The target is bacterial 2-amino-4-hydroxy-6-hydroxymethyldihydropteridine pyrophosphokinase.

Target sequence: MQRVFIGIGSNQGDTIGNCKIALEEIGNFAEIVRISSLYETEPVGNEDQPNFINCAVEINTDLSPHELLSHLNSVEDKLGRVRGEKWGPRVIDLDIIFYDGLVMKDDDLIIPHPRAHLRRFVLEPICEIARDFIHPELKISILELLEKLGDSKVVIKLEQPFTTAQQ

Starting nanobody, numbered sequentially along the chain: ELQLVESGGGLVQAGGSLTVSCAASGDISLYYLLGWSRQAPGKERELVAEIYTSGKANYADTVKGRFTISRDNAKNTLYLQMNSLKPEDTAMYYCAALEVLGGFRAVHWGQGTQVTVSG

The two are predicted to dock like this:
Amino acid sequence: MQRVFIGIGSNQGDTIGNCKIALEEIGNFAEIVRISSLYETEPVGNEDQPNFINCAVEINTDLSPHELLSHLNSVEDKLGRVRGEKWGPRVIDLDIIFYDGLVMKDDDLIIPHPRAHLRRFVLEPICEIARDFIHPELKISILELLEKLGDSKVVIKLEQPFTTAQQ
Amino acid sequence: ELQLVESGGGLVQAGGSLTVSCAASGDISLYYLLGWSRQAPGKERELVAEIYTSGKANYADTVKGRFTISRDNAKNTLYLQMNSLKPEDTAMYYCAALEVLGGFRAVHWGQGTQVTVSG
């Protein structure tokens, strides 16, 4: 069983509902340990996009990083097919942020995510559920990363609990 | 934030070759996936080539075997070598970097460089 953190986000359609559905789907192939609150965040670098709803989930899994990525891609495909370019908008976006202490770079996967420590909307949800987790490359905790972050932007924590079946 | 500037476009005869380049203002090794898209007049933008940090590349069927994407992380530069050019390859070519992180999905686009294939 490997301890993994997944970033979850949506700015298309029923954003909160999309995040809840994604969490249910993840629970079909991984053991959910902790779910952060939902956060409302402004788009990075482009104020013309709708705000995002973001959260993080901690899971336990025996899936390899690529097996896990394949399942996450399947969830993204299931929730919303977006016409147009391969890189176009999706209903939900799912990312592996940390995979236990693993450091890897592969054809289609980089762990830890190389920009995670630069983004408040990533660190705030993870800090809520695992503040003492050590970044395997930077060798400091999520709390310390968040405290060092020079970004003064405030992400808005939502108080909506997950009240649906999440088993 | 990341800025991308394309160069090397121009007019070329059918059957000819051309290399377009993309200079980045930041460290492209931090971006998992880079690529080239193109947009012909009156058509939607289409992804023609993409390249991973490892150097693995994928191509649209319409350019496979004729186009080669490469990246030089030390120079923060992305390239597209285009051989056996056809009139239907005429388009504005855009350099791109995909940012996927913690539930964000954003594409950083360049301004584009025009490639025109005559004959």
């Amino acid at each position: 069983m490997q301890r993994v953190f997944i970033g979850i986000g949506s700015n298309q359609g029923d954003t909160i509902g999309n995040c809840k559905i994604a969490l249910e789907e993840i629970g079909n192939f991984a053991e959910i340990v902790r779910i952060s609150s939902l956060y409302e965040t402004e788009p990075v670098g482009n104020e013309d996009q709708p705000n995002f709803i973001n959260c993080a989930v901690e899971i336990n899994t025996d899936l390899s990083p690529h097996e896990l990525l394949s399942h996450l891609n399947s969830v993204e495909d299931k929730l919303g097919r977006v016409r147009g370019e391969k890189w176009g908008p999706r209903v939900i976006d799912l990312d592996i942020i940390f995979y236990d202490g693993l450091v890897m770079k592969d054809d289609d996967l980089i762990i830890p995510h190389p920009r995670a420590h630069l983004r408040r909307f990533v660190l705030e949800p993870i800090c809520e559920i695992a503040r003492d987790f050590i970044h395997p490359e930077l060798k400091i905790s999520i709390l310390e990363l968040l405290e060092k972050l020079g970004d003064s932007k405030v992400v808005i924590k939502l108080e909506q609990p997950f009240t649906t079946a999440q088993q | 934030e990341l800025q991308l500037v394309e160069s090397g476009g121009g007019l070329v005869q059918a059957g000819g070759s051309l290399t377009v380049s993309c200079a980045a203002s930041g460290d492209i090794s931090l971006y998992y996936l880079l690529g080239w898209s193109r947009q012909a007049p009156g058509k939607e933008r289409e992804l023609v080539a993409e390249i991973y940090t490892s150097g693995k590349a994928n191509y649209a069927d319409t350019v496979k075997g004729r186009f080669t994407i490469s990246r030089d992380n030390a120079k923060n530069t992305l390239y597209l070598q285009m051989n056996s050019l056809k009139p239907e390859d005429t388009a504005m070519y855009y350099c791109a970097a995909l940012e996927v992180l913690g539930g964000f999905r954003a594409v950083h686009w360049g301004q584009g460089t025009q490639v025109t294939v005559s004959g």

All the structures and binding effects we discuss are computed predictions, not measurements.

## Trial 1: F104H

The modeled complex suggests that F104H, versus the starting design, greatly tightens binding. In the binder's CDR3, phenylalanine rests against target P43, V44, F52 and F121. Histidine keeps the aromatic partners and hydrogen-bonds to target T41, although binder L101 loses a backbone hydrogen bond to target D95. A smaller side chain may simply fit here better. This variant becomes the reference, the best design so far, on which we build.

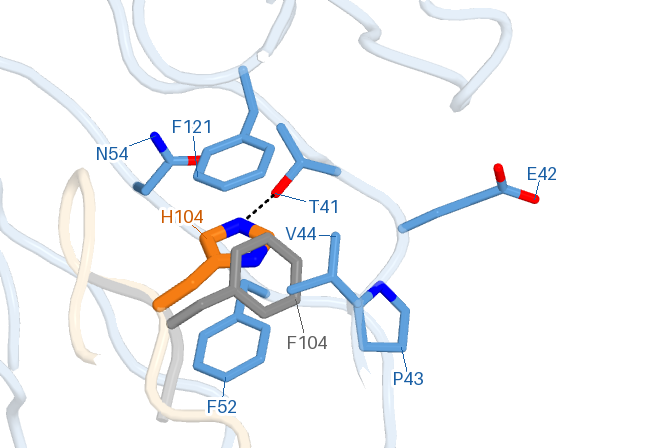
F104H, with the old side chain in gray, the new one in orange, and target residues including T41, F52 and F121 in blue. Each close-up shows one of several predicted models, with close polar atoms joined by dashes; only those that persist from model to model count as bonds in the text.

## Trial 2: Y32T+V100I

What Y32T+V100I produces is tighter predicted binding. In CDR1, threonine keeps tyrosine's contacts with target D108 and I110 and adds L109, perhaps because a compact residue settles closer. In CDR3, isoleucine does what valine does, touching target D95 and making a backbone hydrogen bond to H113. This trial alone cannot divide the credit, and both substitutions join the reference.

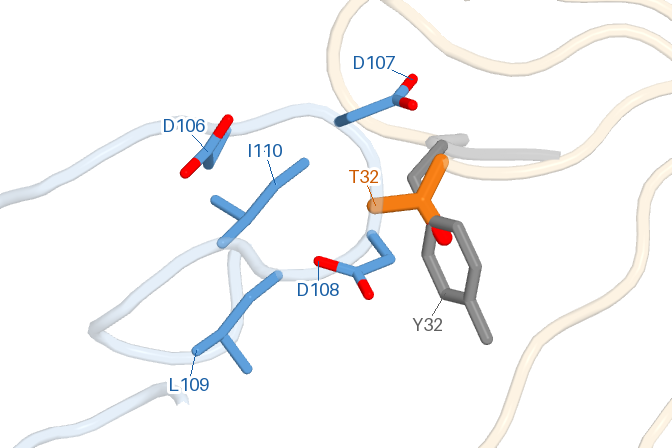
Y32T beside target D108, L109 and I110.

## Trial 3: T53H+L101Y

For T53H+L101Y, the model expects binding to fall sharply. Histidine turns a glancing CDR2 contact into packing against target K105, D106 and I110. In CDR3, tyrosine reaches target V44 and hydrogen-bonds to R119, but gives up leucine's contacts with A116 and V122. CDR1 also loses contacts with target K105 and P114. Leucine may suit its nonpolar neighbors better, though either substitution could be responsible. We keep neither.

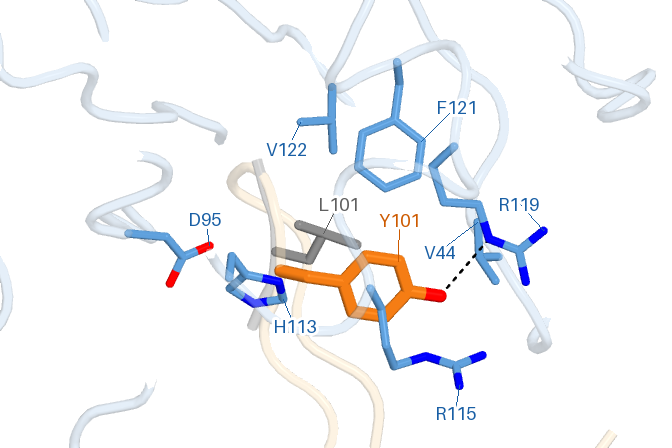
L101Y among target V44, H113, R119, F121 and V122.

## Trial 4: G35M+E50Y

Modeling suggests that G35M+E50Y loosens binding considerably. Binder E50, in CDR2, forms a salt bridge with target K86 and a hydrogen bond to W87. Tyrosine touches both and hydrogen-bonds to the lysine, but cannot pair with its charge. In CDR1, methionine finds no stable target partner where glycine grazes W87. Lost charge pairing or added bulk could explain the result, and the reference stands.

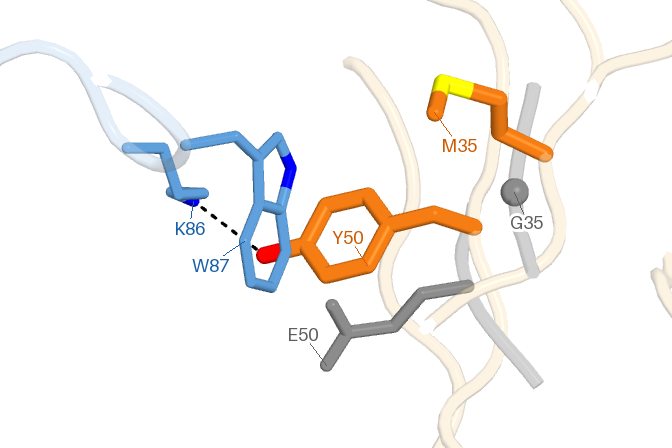
G35M+E50Y with target K86 and W87.

## Trial 5: H104V+A106T

What H104V+A106T yields in the model is tighter binding. Both sit in CDR3. Valine gives up the hydrogen bond to target T41, keeps F52 and F121, and adds N54, while threonine touches target V44 just as alanine does. Nearby, binder I100 gains target D93, and binder R105 trades target R90 for F52. A compact hydrophobic residue plausibly suits the aromatic surroundings of binder position 104, but the effects are not separated. We carry both forward.

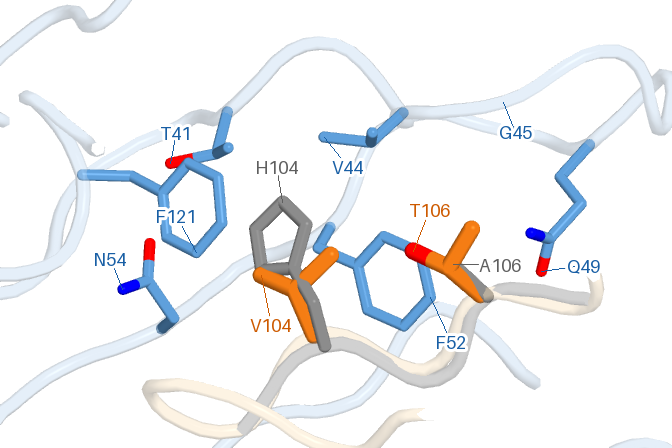
H104V+A106T with target T41, V44, F52, N54 and F121.

## Trial 6: R105N

For R105N, binding is expected to drop steeply. Consider what this CDR3 arginine does in the reference: it lies against target F52 and D93, hydrogen-bonds to the backbone of W87, and uses its own backbone to bond to Q49. Asparagine is shorter and neutral, and probably cannot span those partners. The variant cannot be placed reliably on the target, so its contacts are unknown. Arginine stays.

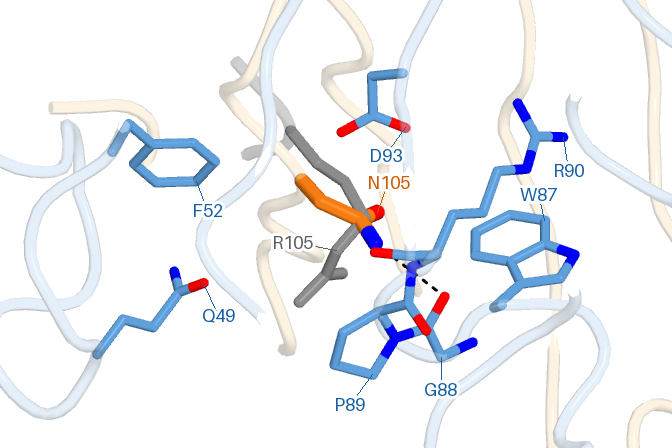
R105N with target Q49, F52, W87 and D93.

## Trial 7: L30Y+Y31D

The modeled complex indicates that L30Y+Y31D, both in CDR1, weakens binding. The new tyrosine keeps target P114 and adds K105, but loses leucine's backbone hydrogen bond to R115. Aspartate replaces packing against that arginine with a salt bridge. Meanwhile, binder S29, T32 and Y52 each lose a contact. The new charge pair apparently does not make up for the disturbance around it, and we keep the reference.

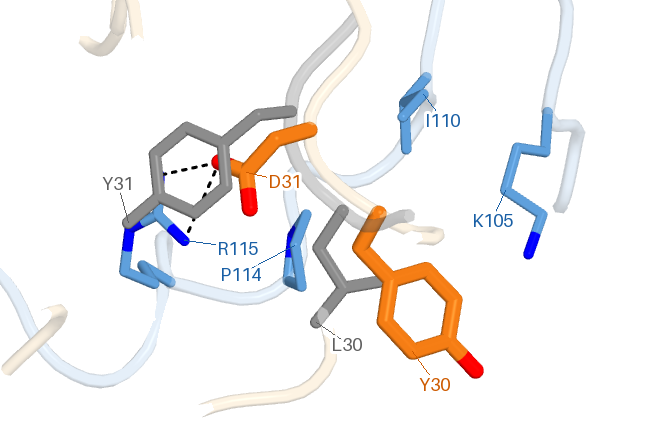
L30Y+Y31D near target K105, P114 and R115.

## Trial 8: A96I+R105N

What A96I+R105N produces is much weaker predicted binding. Binder A96, at the start of CDR3, sits against target W87, and isoleucine might crowd that ring. But we have no trustworthy arrangement of this complex to inspect, and R105N alone already causes a large loss, so we learn little about isoleucine. Neither substitution is retained.

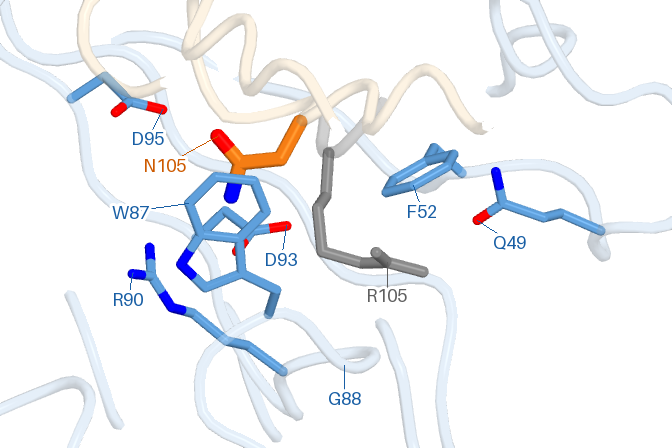
R105N amid target F52, W87, R90 and D93.

## Trial 9: I100Y+G102T

For I100Y+G102T, the model expects a large fall in binding. Within CDR3, tyrosine leaves isoleucine's partners, target D93 and D95, for W87, G88 and R90. Threonine preserves glycine's backbone bonds to target N54 and D95 and adds packing that reaches G7 and I8. However, binder G103 loses its backbone bond to target D95. This turn may have little room for bulk, though we cannot blame either substitution alone. The reference is unchanged.

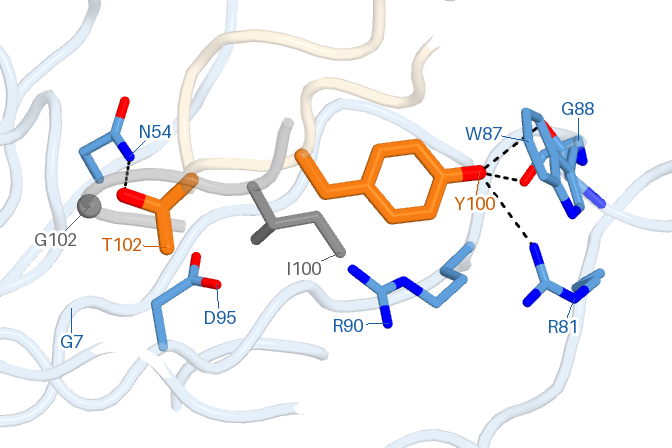
I100Y+G102T with target G7, N54, W87, R90 and D95.

## Trial 10: A97D

The modeled complex suggests that A97D greatly loosens binding. This CDR3 alanine only brushes target W87, whereas aspartate forms a salt bridge with target R115. The binder shifts, however, and its S29 and L30 lose contacts with target K105, P114 and R115. It seems that accommodating the charge costs CDR1 its seating, so we stay with alanine.

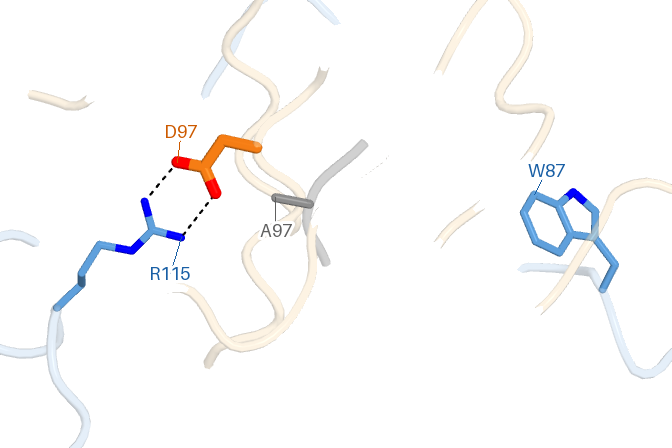
A97D with target W87 and R115.

## Trial 11: R105D

What R105D brings is far weaker computed binding, with no dependable placement of the binder. Aspartate lacks the reach that lets arginine touch target F52 and the W87 backbone. It would also put a negative charge near target D93. Repulsion may contribute, but neutral asparagine fares badly too, so losing arginine may be enough. We leave the reference alone.

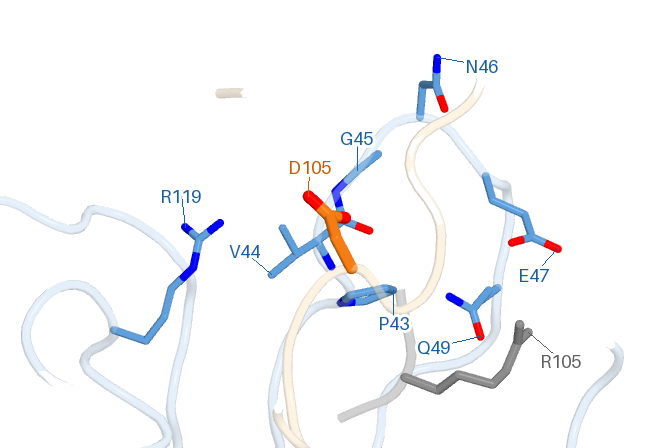
R105D, overlaid on the reference pose, with target V44, N46, E47 and Q49.

## Trial 12: V104I

For V104I, the model expects binding to hold about steady. Isoleucine keeps this CDR3 position against target F52, N54 and F121, and its extra carbon reaches T41. The site appears to accept either branched hydrophobic residue, with no evident reward for the added contact. Valine remains in the reference.

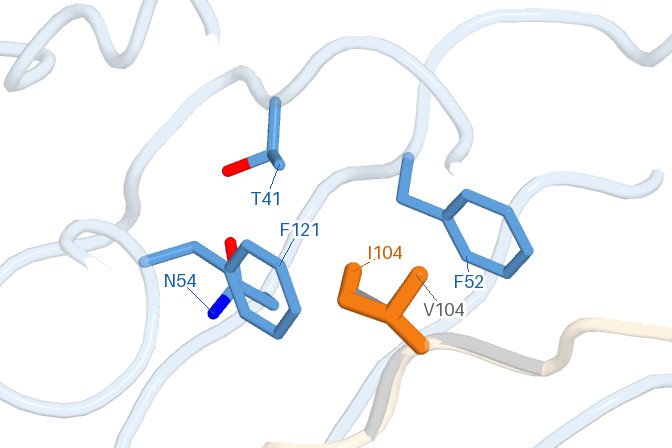
V104I among target T41, F52, N54 and F121.

## Trial 13: T53N+I100V

Modeling suggests that T53N+I100V leaves binding essentially unchanged. In CDR2, threonine rests on target D107, while asparagine only skims that region. In CDR3, valine preserves isoleucine's packing with target D93 and D95 and its backbone bond to H113. Both positions seem tolerant of modest changes, unless their effects cancel. We adopt neither.

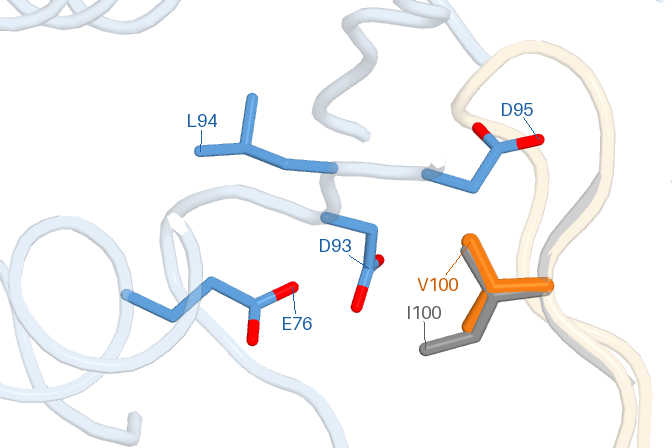
I100V beside target E76, D93, L94 and D95.

## Trial 14: Y31K+G102L

What Y31K+G102L produces is a large predicted loss of binding. In CDR1, tyrosine lies against target R115. Lysine instead pairs with target E76, D93 and D95, close to the positive R90. In CDR3, leucine retains glycine's backbone bonds and adds packing, including with target G7, I8 and V122. The binder moves, and its S29 and L30 lose their hold on target K105 and P114. Either substitution might drive that displacement, and both are set aside.

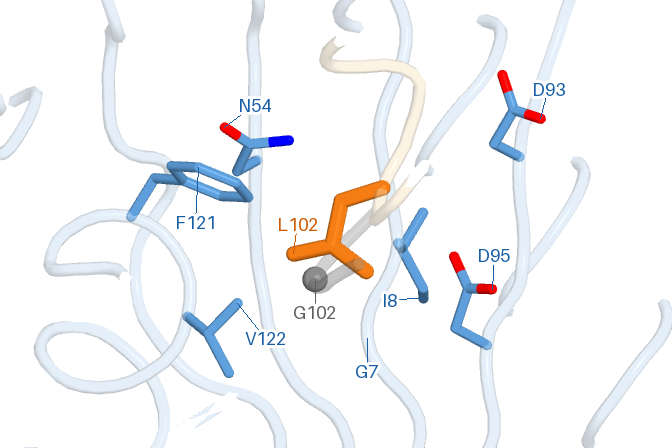
G102L among target G7, I8, N54, D95 and V122.

## Trial 15: V104Y

The modeled complex suggests that V104Y loosens binding. Tyrosine keeps valine's partners and hydrogen-bonds to target T41, as histidine does. Elsewhere in CDR3, though, binder I100 loses target D93, and binder R105 loses target Q49 and F52. Recall that phenylalanine also fares poorly here. Size probably matters more than that hydrogen bond, with a six-membered ring unsettling the loop. We keep valine.

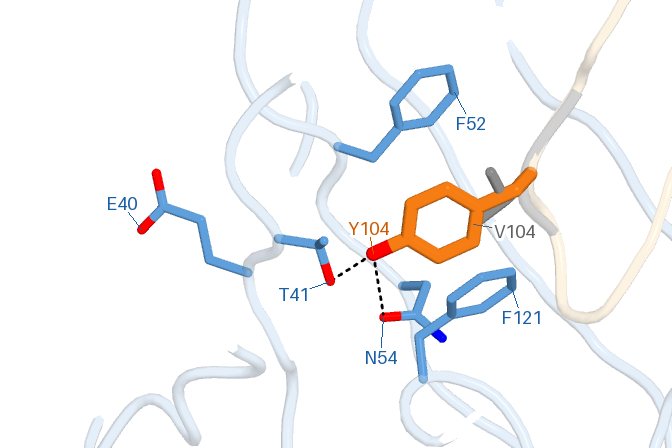
V104Y with target T41, F52, N54 and F121.

## Trial 16: Y52F

What Y52F gives us is practically unaltered predicted binding. With or without its hydroxyl, this CDR2 ring leans on target D108. Binder S54 loses its hydrogen bond to target D107, so neither that bond nor the hydroxyl appears to contribute much. The reference retains tyrosine.

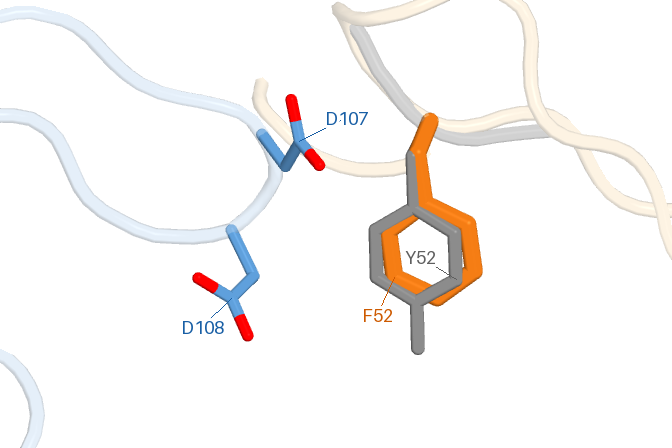
Y52F beside target D107 and D108.

## Trial 17: S54Y+R105M

For S54Y+R105M, the model expects binding to fall a long way, and it settles on no reliable complex. In CDR2, a bulky ring replaces the serine that hydrogen-bonds to target D107. In CDR3, methionine offers length, but lacks arginine's charge and cannot donate its hydrogen bond to the target W87 backbone. The other arginine replacements make this the likelier cause, although tyrosine may contribute. Neither goes forward.

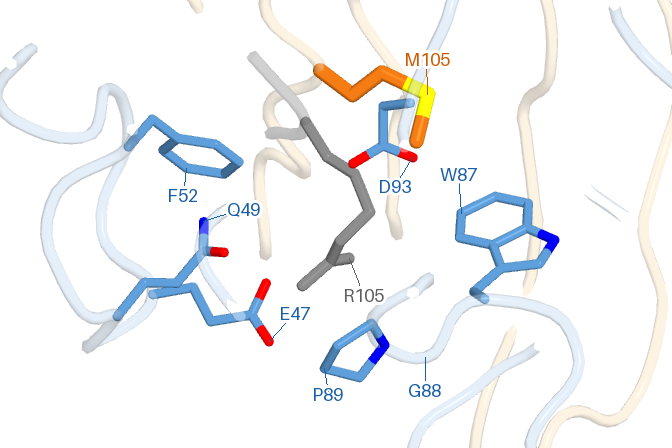
R105M, overlaid on the reference pose, with target Q49, F52, W87 and D93.

## Trial 18: I100V+V104I

The modeled complex suggests that I100V+V104I makes little difference to binding. In CDR3, valine preserves the contacts with target D93, D95 and H113, while isoleucine again adds target T41. Since V104I alone is also neutral, valine and isoleucine look interchangeable at binder position 100. That points indirectly to Y32T as the useful substitution in trial 2. The reference stands.

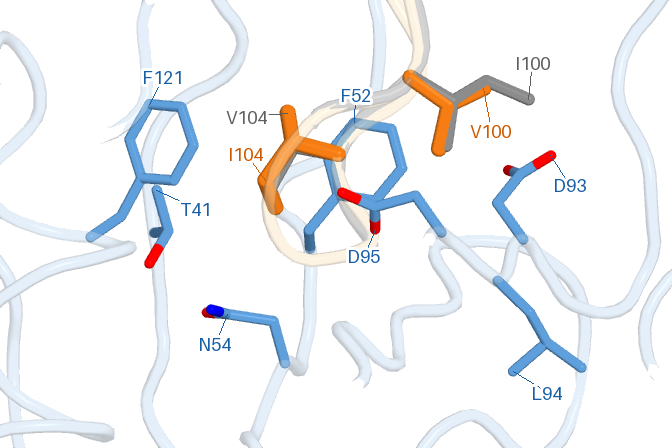
I100V+V104I with target T41, F52, D93, D95 and F121.

## The overall picture

The best design is the one from trial 5. It carries Y32T+V100I+F104V+A106T relative to the start, has a confidently modeled interface, and is predicted to bind far better.

Final sequence: ELQLVESGGGLVQAGGSLTVSCAASGDISLYTLLGWSRQAPGKERELVAEIYTSGKANYADTVKGRFTISRDNAKNTLYLQMNSLKPEDTAMYYCAALEILGGVRTVHWGQGTQVTVSG

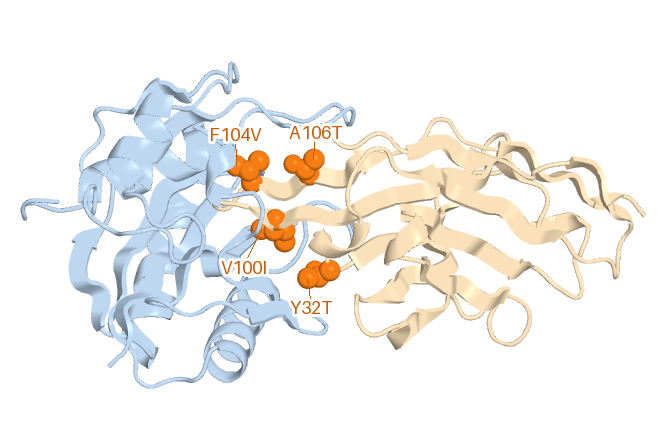
The whole final complex, with the target in pale blue, the binder in pale orange, and side chains that differ from the start as orange spheres.

So what does this target want? The predictions favor an interface carried by CDR3. At binder position 104, they prefer valine or isoleucine against target F52 and F121. At binder position 105, they favor arginine, since every variant lacking it fares much worse. Binder position 100 accepts valine or isoleucine. With less certainty, because the evidence comes from paired substitutions, they favor leucine at 101 against target A116 and V122, and glycine at 102, where the binder's backbone bonds to target N54 and D95.

Around that core, the favored design has a compact threonine at binder position 32, a glutamate at 50 near target K86 and W87, and nonpolar side chains against that tryptophan. Binder positions 52 and 53 appear to allow conservative changes.

The predictions argue against large aromatic rings at binder position 104, aspartate at 97, and probably extra bulk from 100 to 102. They also disfavor new salt bridges or packing that come at the expense of existing backbone hydrogen bonds and the seating of CDR1.